# Designing a nanobody against an archaeal DUF2769 domain-containing protein

Target sequence: MEGMKDMSEEERTQAIEKIKEVCKTFCGECPSYKGTGETELAFCALGKSNAIKEEKGCLCPSCPITGQMSLRWNYYCTRGAGKEQSAAGNAEK

Starting nanobody, numbered sequentially along the chain: QVQLQQSGGGLVQAGGSLRLSCAASGRTDSIIFMGWFRQAPGKEREFVGGILIKYDRITYADSVRGRFTISRDDAKATVYLQMNSLKPEDTAVYYCATVVYDYNYPYNYYETIWGQGTQVTVSS

Structure prediction before any mutation:
């Protein structure tokens, strides 16, 4: 995160894509994600999904990406990224 | 880098128990997650349970909570999956997975490393 401010647009895109590779293993295999038609990832950092509507279970507490970001919420796909949930005062999980 | 060796699968009758092991070698200090996924024939792979190493935080899929237990031996860089009260629907190939983070790489390098898989078969 800190180094992204000094990156070119191409370098920032590459860093996000590496994070998304891990997200495929966690969010991509999540009960709430499967079957929705959603193709985006990294909702914890990038914002909520326009396609995921039902909260059928959440793997974010198990996810190393949210761990590395020190994020303490869940359901980022339906409720918003960490910044948005912090600002809304949502209960930490 | 990091290599994984799985052991412990096999055939067991419903209600029985098995213990799976996943031993990591190499640069094991780079591991930030160790855990288990499984894939039954004709189904998508699903998360079983795992541990976030930094926080010593263990989580489980709802389908196995209360029946499966994860533990670790830090000295051996090994994670165990104790499977109790096994059901035919637990039949699958079980994969150990780790996520590593290399802080020496210029920008947020992450890599997922998979074990070779081990068959667990639960007969009725």
């Amino acid at each position: 995160m800190e180094g992204m401010k000094d990156m070119s647009e191409e370098e920032r895109t590459q860093a996000i894509e590496k994070i998304k590779e891990v997200c495929k293993t966690f969010c991509g295999e999540c009960p709430s994600y499967k079957g929705t038609g959603e193709t985006e990832l990294a909702f914890c950092a990038l914002g909520k999904s326009n396609a995921i509507k039902e909260e059928k279970g959440c793997l974010c507490p198990s996810c190393p990406i949210t761990g590395q970001m020190s994020l303490r919420w869940n359901y980022y796909c339906t409720r918003g990224a960490g910044k948005e949930q912090s600002a809304a005062g949502n209960a930490e999980k | 880098q990091v290599q994984l060796q799985q052991s412990g699968g096999g055939l067991v009758q419903a209600g029985g128990s098995l213990r799976l092991s996943c031993a990591a070698s190499g640069r094991t200090d780079s591991i930030i997650f160790m855990g288990w996924f499984r894939q039954a024939p004709g189904k998508e792979r699903e998360f079983v349970g795992g541990i976030l190493i930094k926080y010593d935080r263990i989580t489980y899929a709802d389908s196995v909570r209360g029946r499966f237990t994860i533990s670790r031996d830090d000295a051996k860089a090994t994670v165990y999956l104790q499977m109790n009260s096994l059901k035919p629907e637990d039949t699958a190939v079980y994969y150990c997975a780790t996520v590593v983070y290399d802080y020496n790489y210029p920008y947020n390098y992450y890599e997922t490393i998979w074990g070779q898989g081990t068959q667990v078969t639960v007969s009725s």

All structures and binding outcomes here are computer predictions, not measurements.

## Trial 1: Ile32→Leu + Phe33→Ile + Tyr55→Trp + Thr112→Asp

Problem: In the binder, Ile32 rests on target Pro64 and Gln68, and Phe33 on target Phe26 and Pro64. Tyr55 hydrogen-bonds to the backbone of target Gly67, and Thr112 grazes the target. Do these mutations leave predicted affinity intact?

Solution: No, it drops sharply. No reliable bound structure emerges, so the cause is unclear.

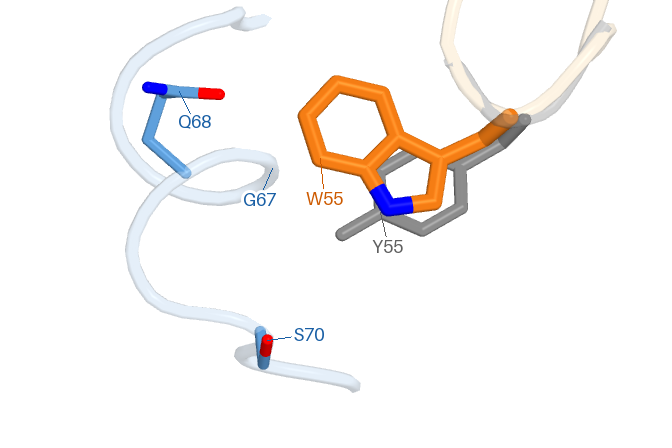
Tyr55→Trp, overlaid on the earlier pose near target Gly67, Gln68 and Ser70, with the old side chain gray, the new one orange and target residues blue. Only one of the repeated predictions is pictured each time, with dashes for its possible hydrogen bonds; the text goes by what most predictions agree on, which may be fewer bonds.

## Trial 2: Leu52→Gln + Tyr107→Trp + Thr112→Arg

Problem: Binder Leu52 lies against target Ser62, Cys63 and Pro64, while Tyr107 and Thr112 make only glancing contact. Do these mutations render the binder less effective in the prediction?

Solution: No, far more effective, and this becomes the running best. Arg112 forms a salt bridge with target Glu21 and hydrogen-bonds to its backbone and to Thr25. Trp107 meets target Lys18, and Gln52 lies on target Ser62, Cys63 and Gly67. The long, positive arginine plausibly reaches an acid that threonine cannot, though the mutations share the credit.

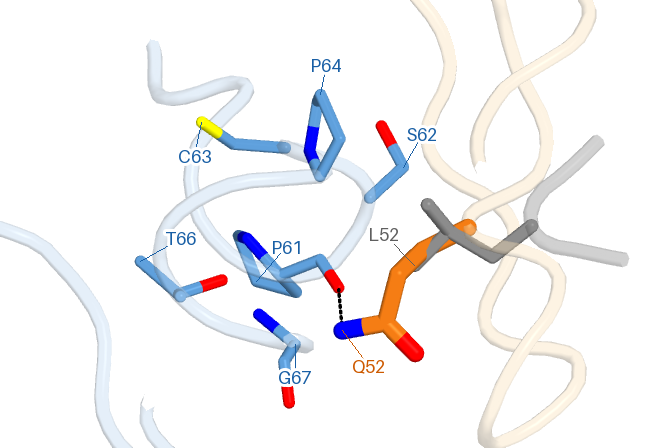
Leu52→Gln beside target Pro61 to Pro64, Thr66 and Gly67.

## Trial 3: Ile32→Tyr + Phe33→His + Ile51→Tyr

Problem: Binder Ile32 and Phe33 share target Pro64, and Phe33 also covers target Phe26 and Ser62. Ile51 only brushes the target. Is this variant predicted to bind more tightly or loosely than the running best?

Solution: Much more loosely. The pose shifts, leaving Tyr32 on target Gly67, His33 on target Ser62 and Tyr51 without a lasting contact. Losing their nonpolar contacts with target Phe26 and Pro64 probably hurts.

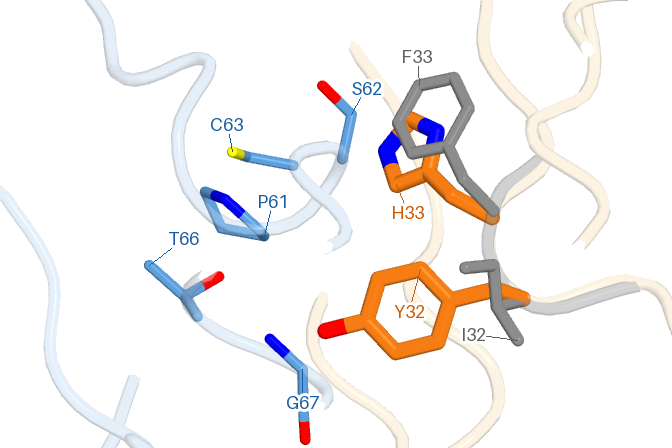
Ile32→Tyr + Phe33→His near target Ser62 and Gly67, with the old binder overlaid on the new pose.

## Trial 4: Lys54→Glu + Tyr55→Gln + Asn108→Ser

Problem: Binder Tyr55 leans on target Gly67 and hydrogen-bonds to target Ser70. Lys54 and Asn108 skim the surface. Do these mutations reduce predicted binding?

Solution: Yes, they reduce it. Gln55 hydrogen-bonds to the backbone of target Gly67, but the Ser70 bond goes, and Glu54 and Ser108 find no steady partner. The contacts do not single out a cause.

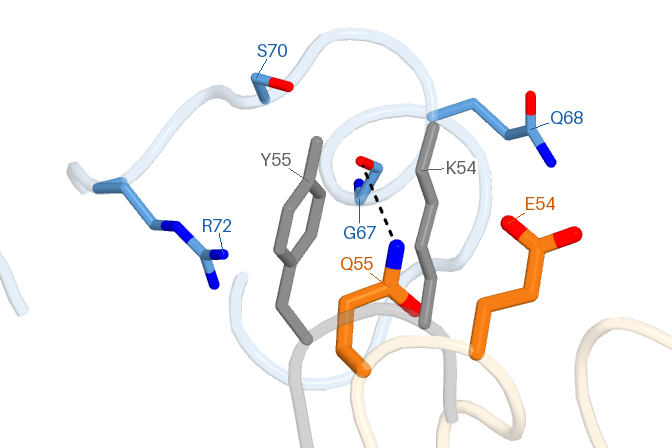
Tyr55→Gln + Lys54→Glu near target Gly67, Gln68, Ser70 and Arg72.

## Trial 5: Gln52→Trp + Tyr110→Trp + Arg112→Thr

Problem: Binder Gln52 sits by target Ser62 and Cys63, Tyr110 covers target Val22 and Ile65, and Arg112 pairs with target Glu21. Is predicted binding improved by these mutations?

Solution: It appears not; it worsens greatly, with no dependable pose. Threonine cannot form the salt bridge, and the tryptophans may crowd their sites.

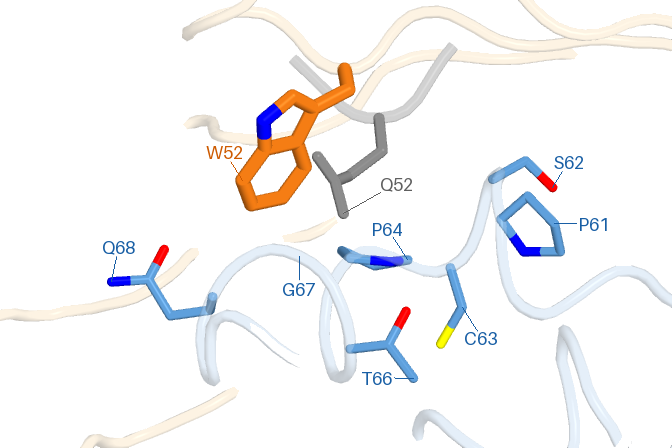
Gln52→Trp beside target Pro61 to Pro64 and Thr66 to Gln68.

## Trial 6: Lys54→Glu + Tyr101→Gln + Asn108→Ser

Problem: Binder Tyr101 rests on target Gln68. Lys54 grazes that same residue, and Asn108 grazes target Lys18. Do these mutations leave predicted affinity intact?

Solution: Affinity is actually predicted to increase, giving a new running best. Glu54 and Gln101 both hydrogen-bond to target Gln68, whose amide suits polar partners, and Ser108 bonds to target Lys18. Glu54 and Ser108 also appear in trial 4, so gaining Gln101 or keeping Tyr55 seems to make the difference.

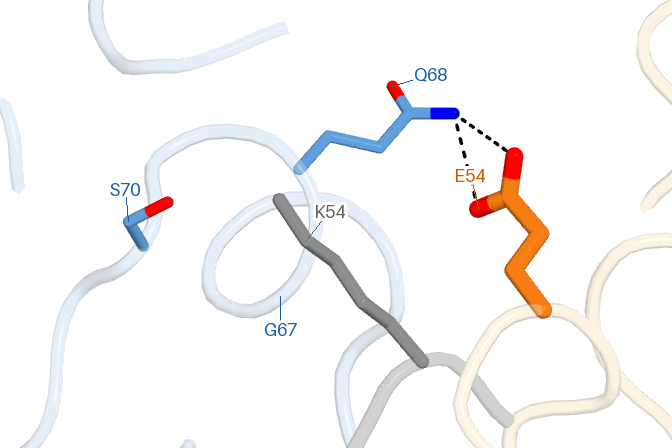
Lys54→Glu near target Gly67, Gln68 and Ser70.

## Trial 7: Phe33→Asn + Glu54→Tyr + Arg112→Gly

Problem: Binder Phe33 covers target Phe26 and Pro64, Glu54 bonds to target Gln68, and Arg112 holds target Glu21 and Thr25. Do these mutations make the modelled binder less effective?

Solution: Yes, far less, and no trustworthy complex forms. Giving up a nonpolar ring and a salt bridge together is a likely reason.

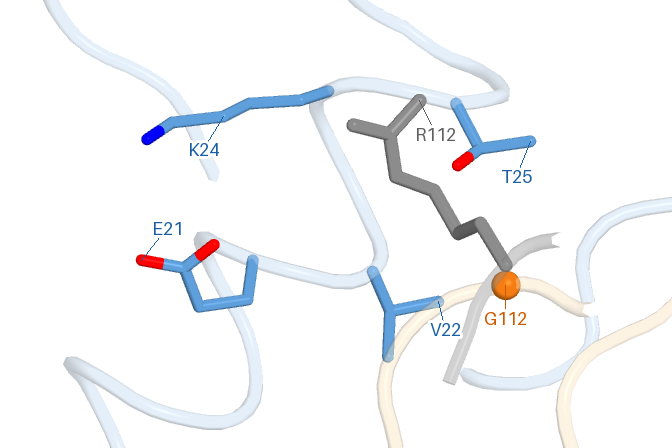
Arg112→Gly near target Glu21, Val22, Lys24 and Thr25.

## Trial 8: Phe33→Leu + Tyr55→His + Ser108→Thr

Problem: Binder Phe33 touches target Phe26 and Pro64, Tyr55 bonds to the target backbone at Gly67 and Gln68, and Ser108 bonds to target Lys18. Is the variant predicted to be a tighter or a looser binder?

Solution: Far looser, with no convincing pose. Leucine is still nonpolar, so the flat ring of Phe33 may matter, but the other mutations could be responsible.

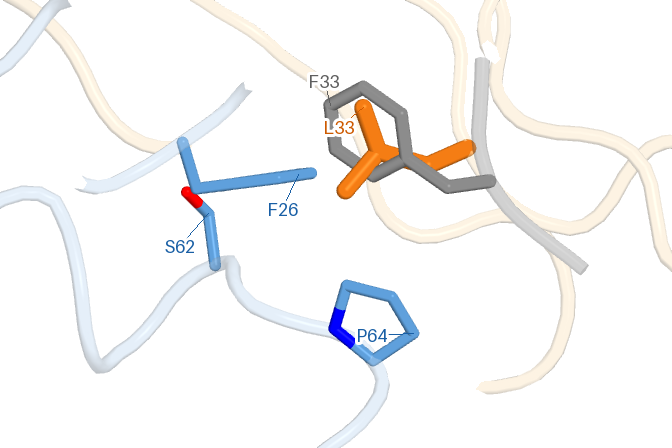
Phe33→Leu near target Phe26, Ser62 and Pro64.

## Trial 9: Gln52→Glu + Pro106→Gln + Tyr110→Met

Problem: Binder Gln52 hydrogen-bonds to the backbone of target Pro61. Tyr110 covers target Ile19, Val22 and Ile65 and bonds to Gln68, while Pro106 has no steady contact. Do these mutations reduce computed binding?

Solution: Yes, severely, and the pose is uncertain. Glutamate cannot normally donate a hydrogen bond to a backbone carbonyl, and methionine lacks tyrosine's ring and hydroxyl. Either could contribute.

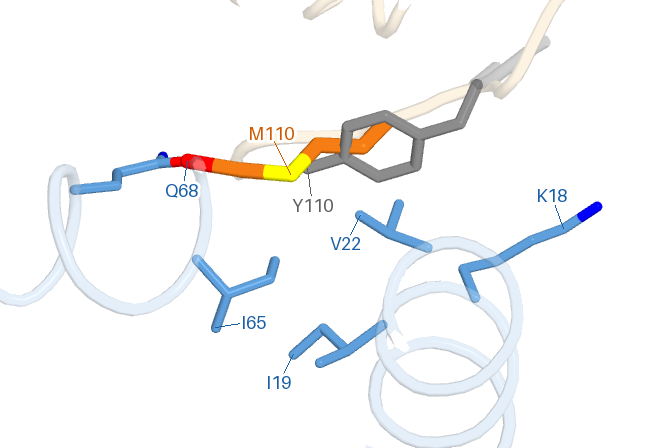
Tyr110→Met near target Lys18, Ile19, Val22, Ile65 and Gln68.

## Trial 10: Ile32→His + Glu54→Asp + Thr59→Ile

Problem: Binder Ile32 rests on target Pro64, Glu54 bonds to target Gln68, and Thr59 bonds to target Ser62. Is the binder predicted to improve with these mutations?

Solution: It appears not; binding worsens greatly. His32 only grazes target Pro64, and Asp54 loses its partner, perhaps because it is shorter. Ile59 touches target Leu59, Pro61 and Ser62 but has no hydroxyl for a hydrogen bond.

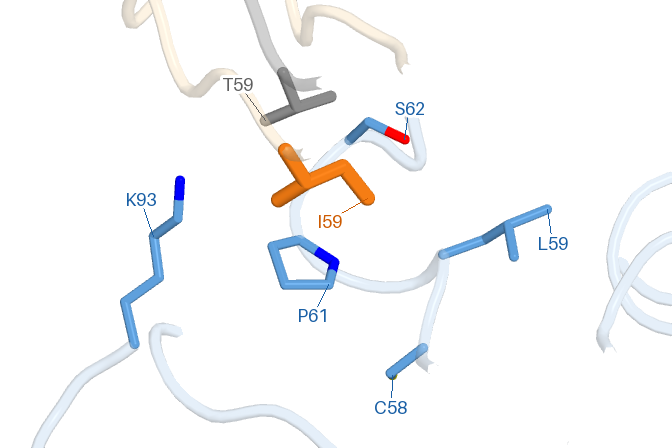
Thr59→Ile near target Leu59, Pro61 and Ser62.

## Trial 11: Gln52→Phe + Glu54→Ala + Val99→Ser + Ser108→Ala

Problem: Binder Gln52, Glu54 and Ser108 hydrogen-bond to target Pro61, Gln68 and Lys18, respectively. Val99 nestles against target Val22 and Pro64. Does predicted affinity survive these mutations intact?

Solution: No, it falls steeply, and no reliable pose remains. Polar partners turn nonpolar while a nonpolar one turns polar, probably mismatching the surface.

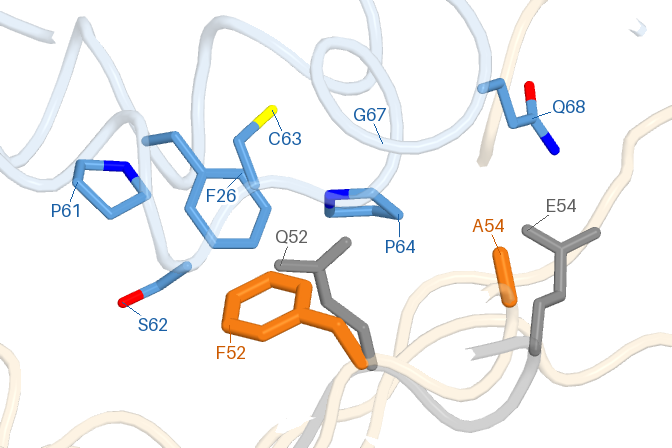
Gln52→Phe + Glu54→Ala, overlaid on the earlier pose near target Pro61 to Pro64 and Gln68.

## Trial 12: Ile32→Val + Phe33→Tyr + Glu54→Leu

Problem: Binder Ile32 and Phe33 meet target Pro64, and Glu54 bonds to target Gln68. Do these mutations render the binder less effective in the prediction?

Solution: Yes, much less. Val32 and Tyr33 keep their predecessors' contacts, but Leu54 has no steady partner, and binder Gln52 loses its bond to target Pro61. The missing hydrogen bonds may explain the drop.

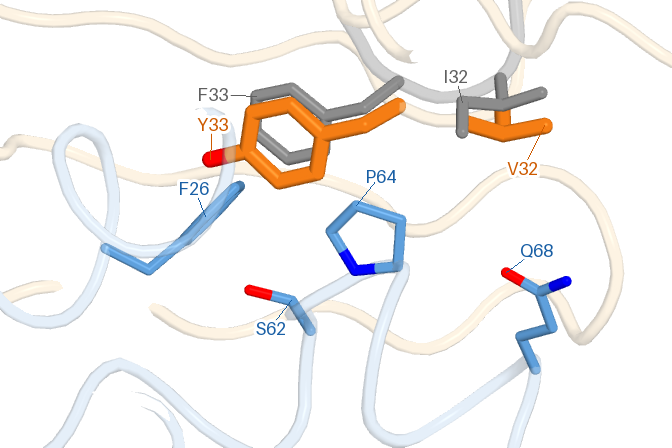
Phe33→Tyr + Ile32→Val near target Phe26, Ser62, Pro64 and Gln68.

## Trial 13: Thr59→Leu + Val99→Ile + Trp107→Gln

Problem: Binder Thr59 bonds to target Ser62, and Val99 touches target Val22 and Pro64. Trp107 spreads across a patch including target Met4, Met7, Ala15 and Ile19. Is predicted binding tighter or looser with these mutations?

Solution: Far looser, without a credible pose. Glutamine is probably a poor substitute for a broad ring on that nonpolar patch, though the other mutations may also hurt.

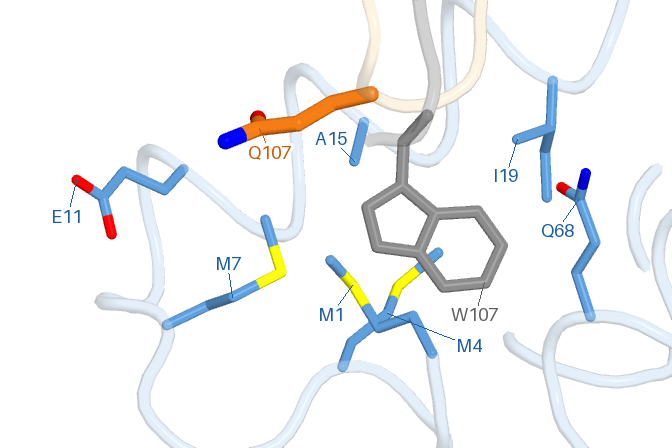
Trp107→Gln, overlaid on the earlier pose near target Met4, Met7, Ala15 and Ile19.

## Trial 14: Phe33→Tyr + Gln101→Tyr + Glu111→Tyr + Arg112→Thr

Problem: Binder Phe33 covers target Phe26 and Pro64, Gln101 bonds to target Gln68, and Arg112 pairs with target Glu21. Glu111 has no lasting contact. Do these mutations reduce predicted binding?

Solution: Yes, greatly. Tyr33 keeps the ring's contacts, Tyr101 disengages, and Tyr111 just brushes target Val22. Thr112 bonds to target Thr25, which seemingly cannot make up for the lost links to Glu21 and Gln68.

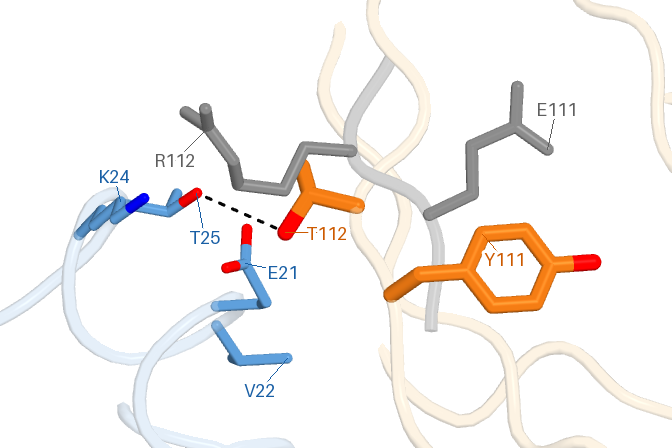
Arg112→Thr + Glu111→Tyr near target Glu21, Val22, Lys24 and Thr25.

## Trial 15: Gln52→Leu + Gln101→Tyr + Arg112→Thr

Problem: Binder Gln52, Gln101 and Arg112 hydrogen-bond to target Pro61, Gln68 and Glu21, respectively. Is predicted binding improved by restoring the starting residues?

Solution: It appears not; it becomes far weaker. Leu52 and Tyr101 still touch the target, and Thr112 grazes it, but their polar links vanish, as does the bond from binder Glu54 to target Gln68. Packing alone seems insufficient at these sites.

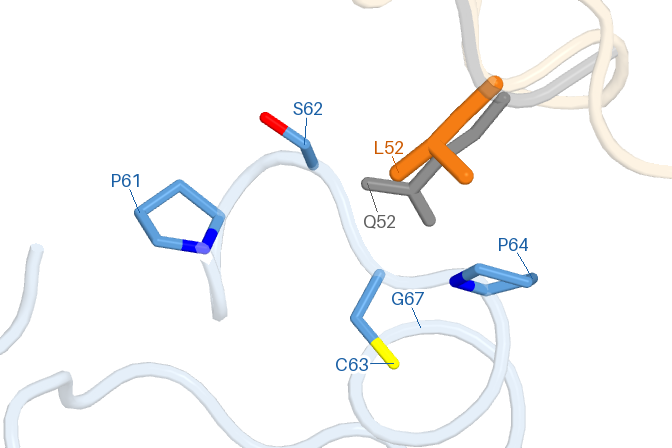
Gln52→Leu beside target Pro61 to Pro64 and Gly67.

## Trial 16: Tyr55→Gln + Asp56→Gly + Asn104→Tyr + Tyr105→Pro

Problem: Binder Tyr55 bonds to the target backbone at Gly67 and Gln68. Asp56, Asn104 and Tyr105 have no steady target contacts. Do these mutations leave predicted affinity intact?

Solution: The prediction actually rises, and this becomes the running best. Gln55 only rests on target Gly67, and the other new residues stay unengaged, although binder Gln52 gains a bond to the backbone of target Cys63. Glycine and proline may reshape the loops, but the contacts do not clearly explain the gain.

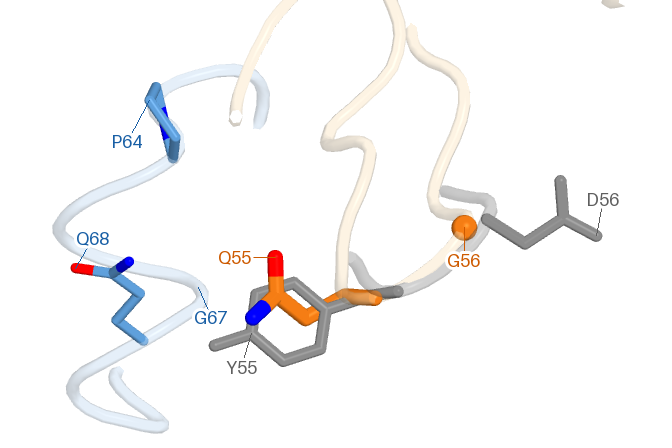
Tyr55→Gln + Asp56→Gly near target Pro64, Gly67 and Gln68.

## Trial 17: Ile32→Phe + Gln55→Phe + Thr59→Val + Tyr109→Arg

Problem: Binder Ile32, Gln55, Thr59 and Tyr109 touch target Pro64, Gly67, Ser62 and Lys18, respectively. Do these mutations make the modelled binder less effective?

Solution: Yes, far less, and the pose shifts. Phe32 reaches target Phe26 and Pro64, while binder Phe33 loses Pro64, suggesting crowding. Val59 touches target Leu59, Pro61 and Ser62, but Phe55 and Arg109 disengage, the latter perhaps repelled by target Lys18.

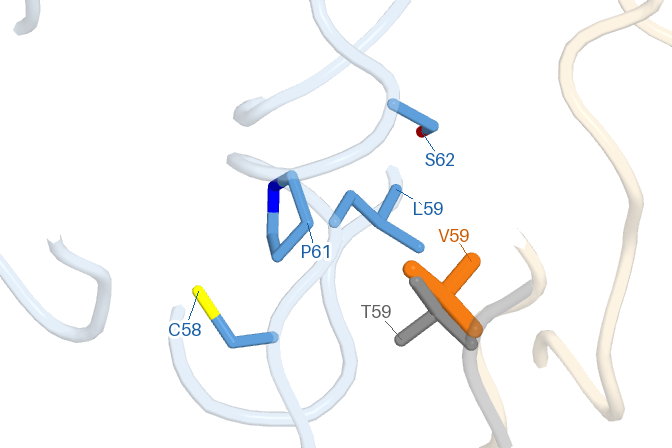
Thr59→Val near target Leu59, Pro61 and Ser62, with the old binder overlaid on the new pose.

## The final design

The overall best comes from trial 16 and carries the mutations of trials 2, 6 and 16. It is predicted to bind far better than the starting nanobody, with a confidently modelled interface.

Final sequence: QVQLQQSGGGLVQAGGSLRLSCAASGRTDSIIFMGWFRQAPGKEREFVGGIQIEQGRITYADSVRGRFTISRDDAKATVYLQMNSLKPEDTAVYYCATVVQDYYPPWSYYERIWGQGTQVTVSS

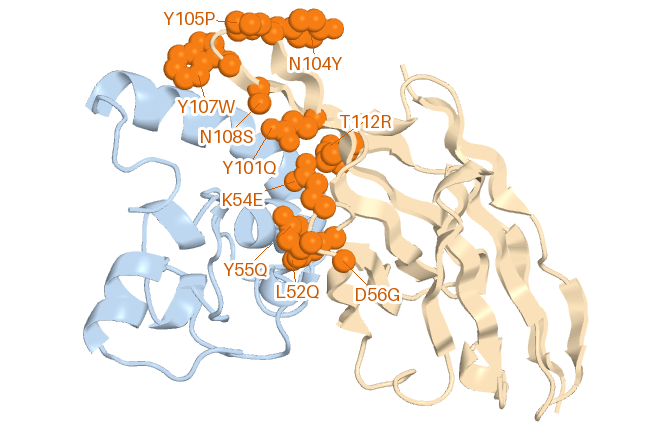
The whole final complex, with the target pale blue, the binder pale orange and side chains that differ from the start as orange spheres.

## What this target wants

The predictions favor nonpolar cover for target Val22, Phe26, Pro64 and Ile65, supplied by binder Ile32, Phe33, Val99 and Tyr110. They also favor a broad ring at binder position 107, where tryptophan lies along the target helix from Glu11 to Lys18.

Around this core, they favor polar partners with enough reach: binder Arg112 for target Glu21, Gln52 for the target backbone at Pro61 and Cys63, and Glu54 and Gln101 for target Gln68. The unmutated framework adds salt bridges from binder Glu44 to target Lys34 and from Arg45 to target Glu29.

The predictions argue against replacing the core residues, shortening Arg112, or putting purely nonpolar side chains at binder positions 52, 54 and 59. Because mutations always come in groups, these preferences are inferences, and none is established for a single residue.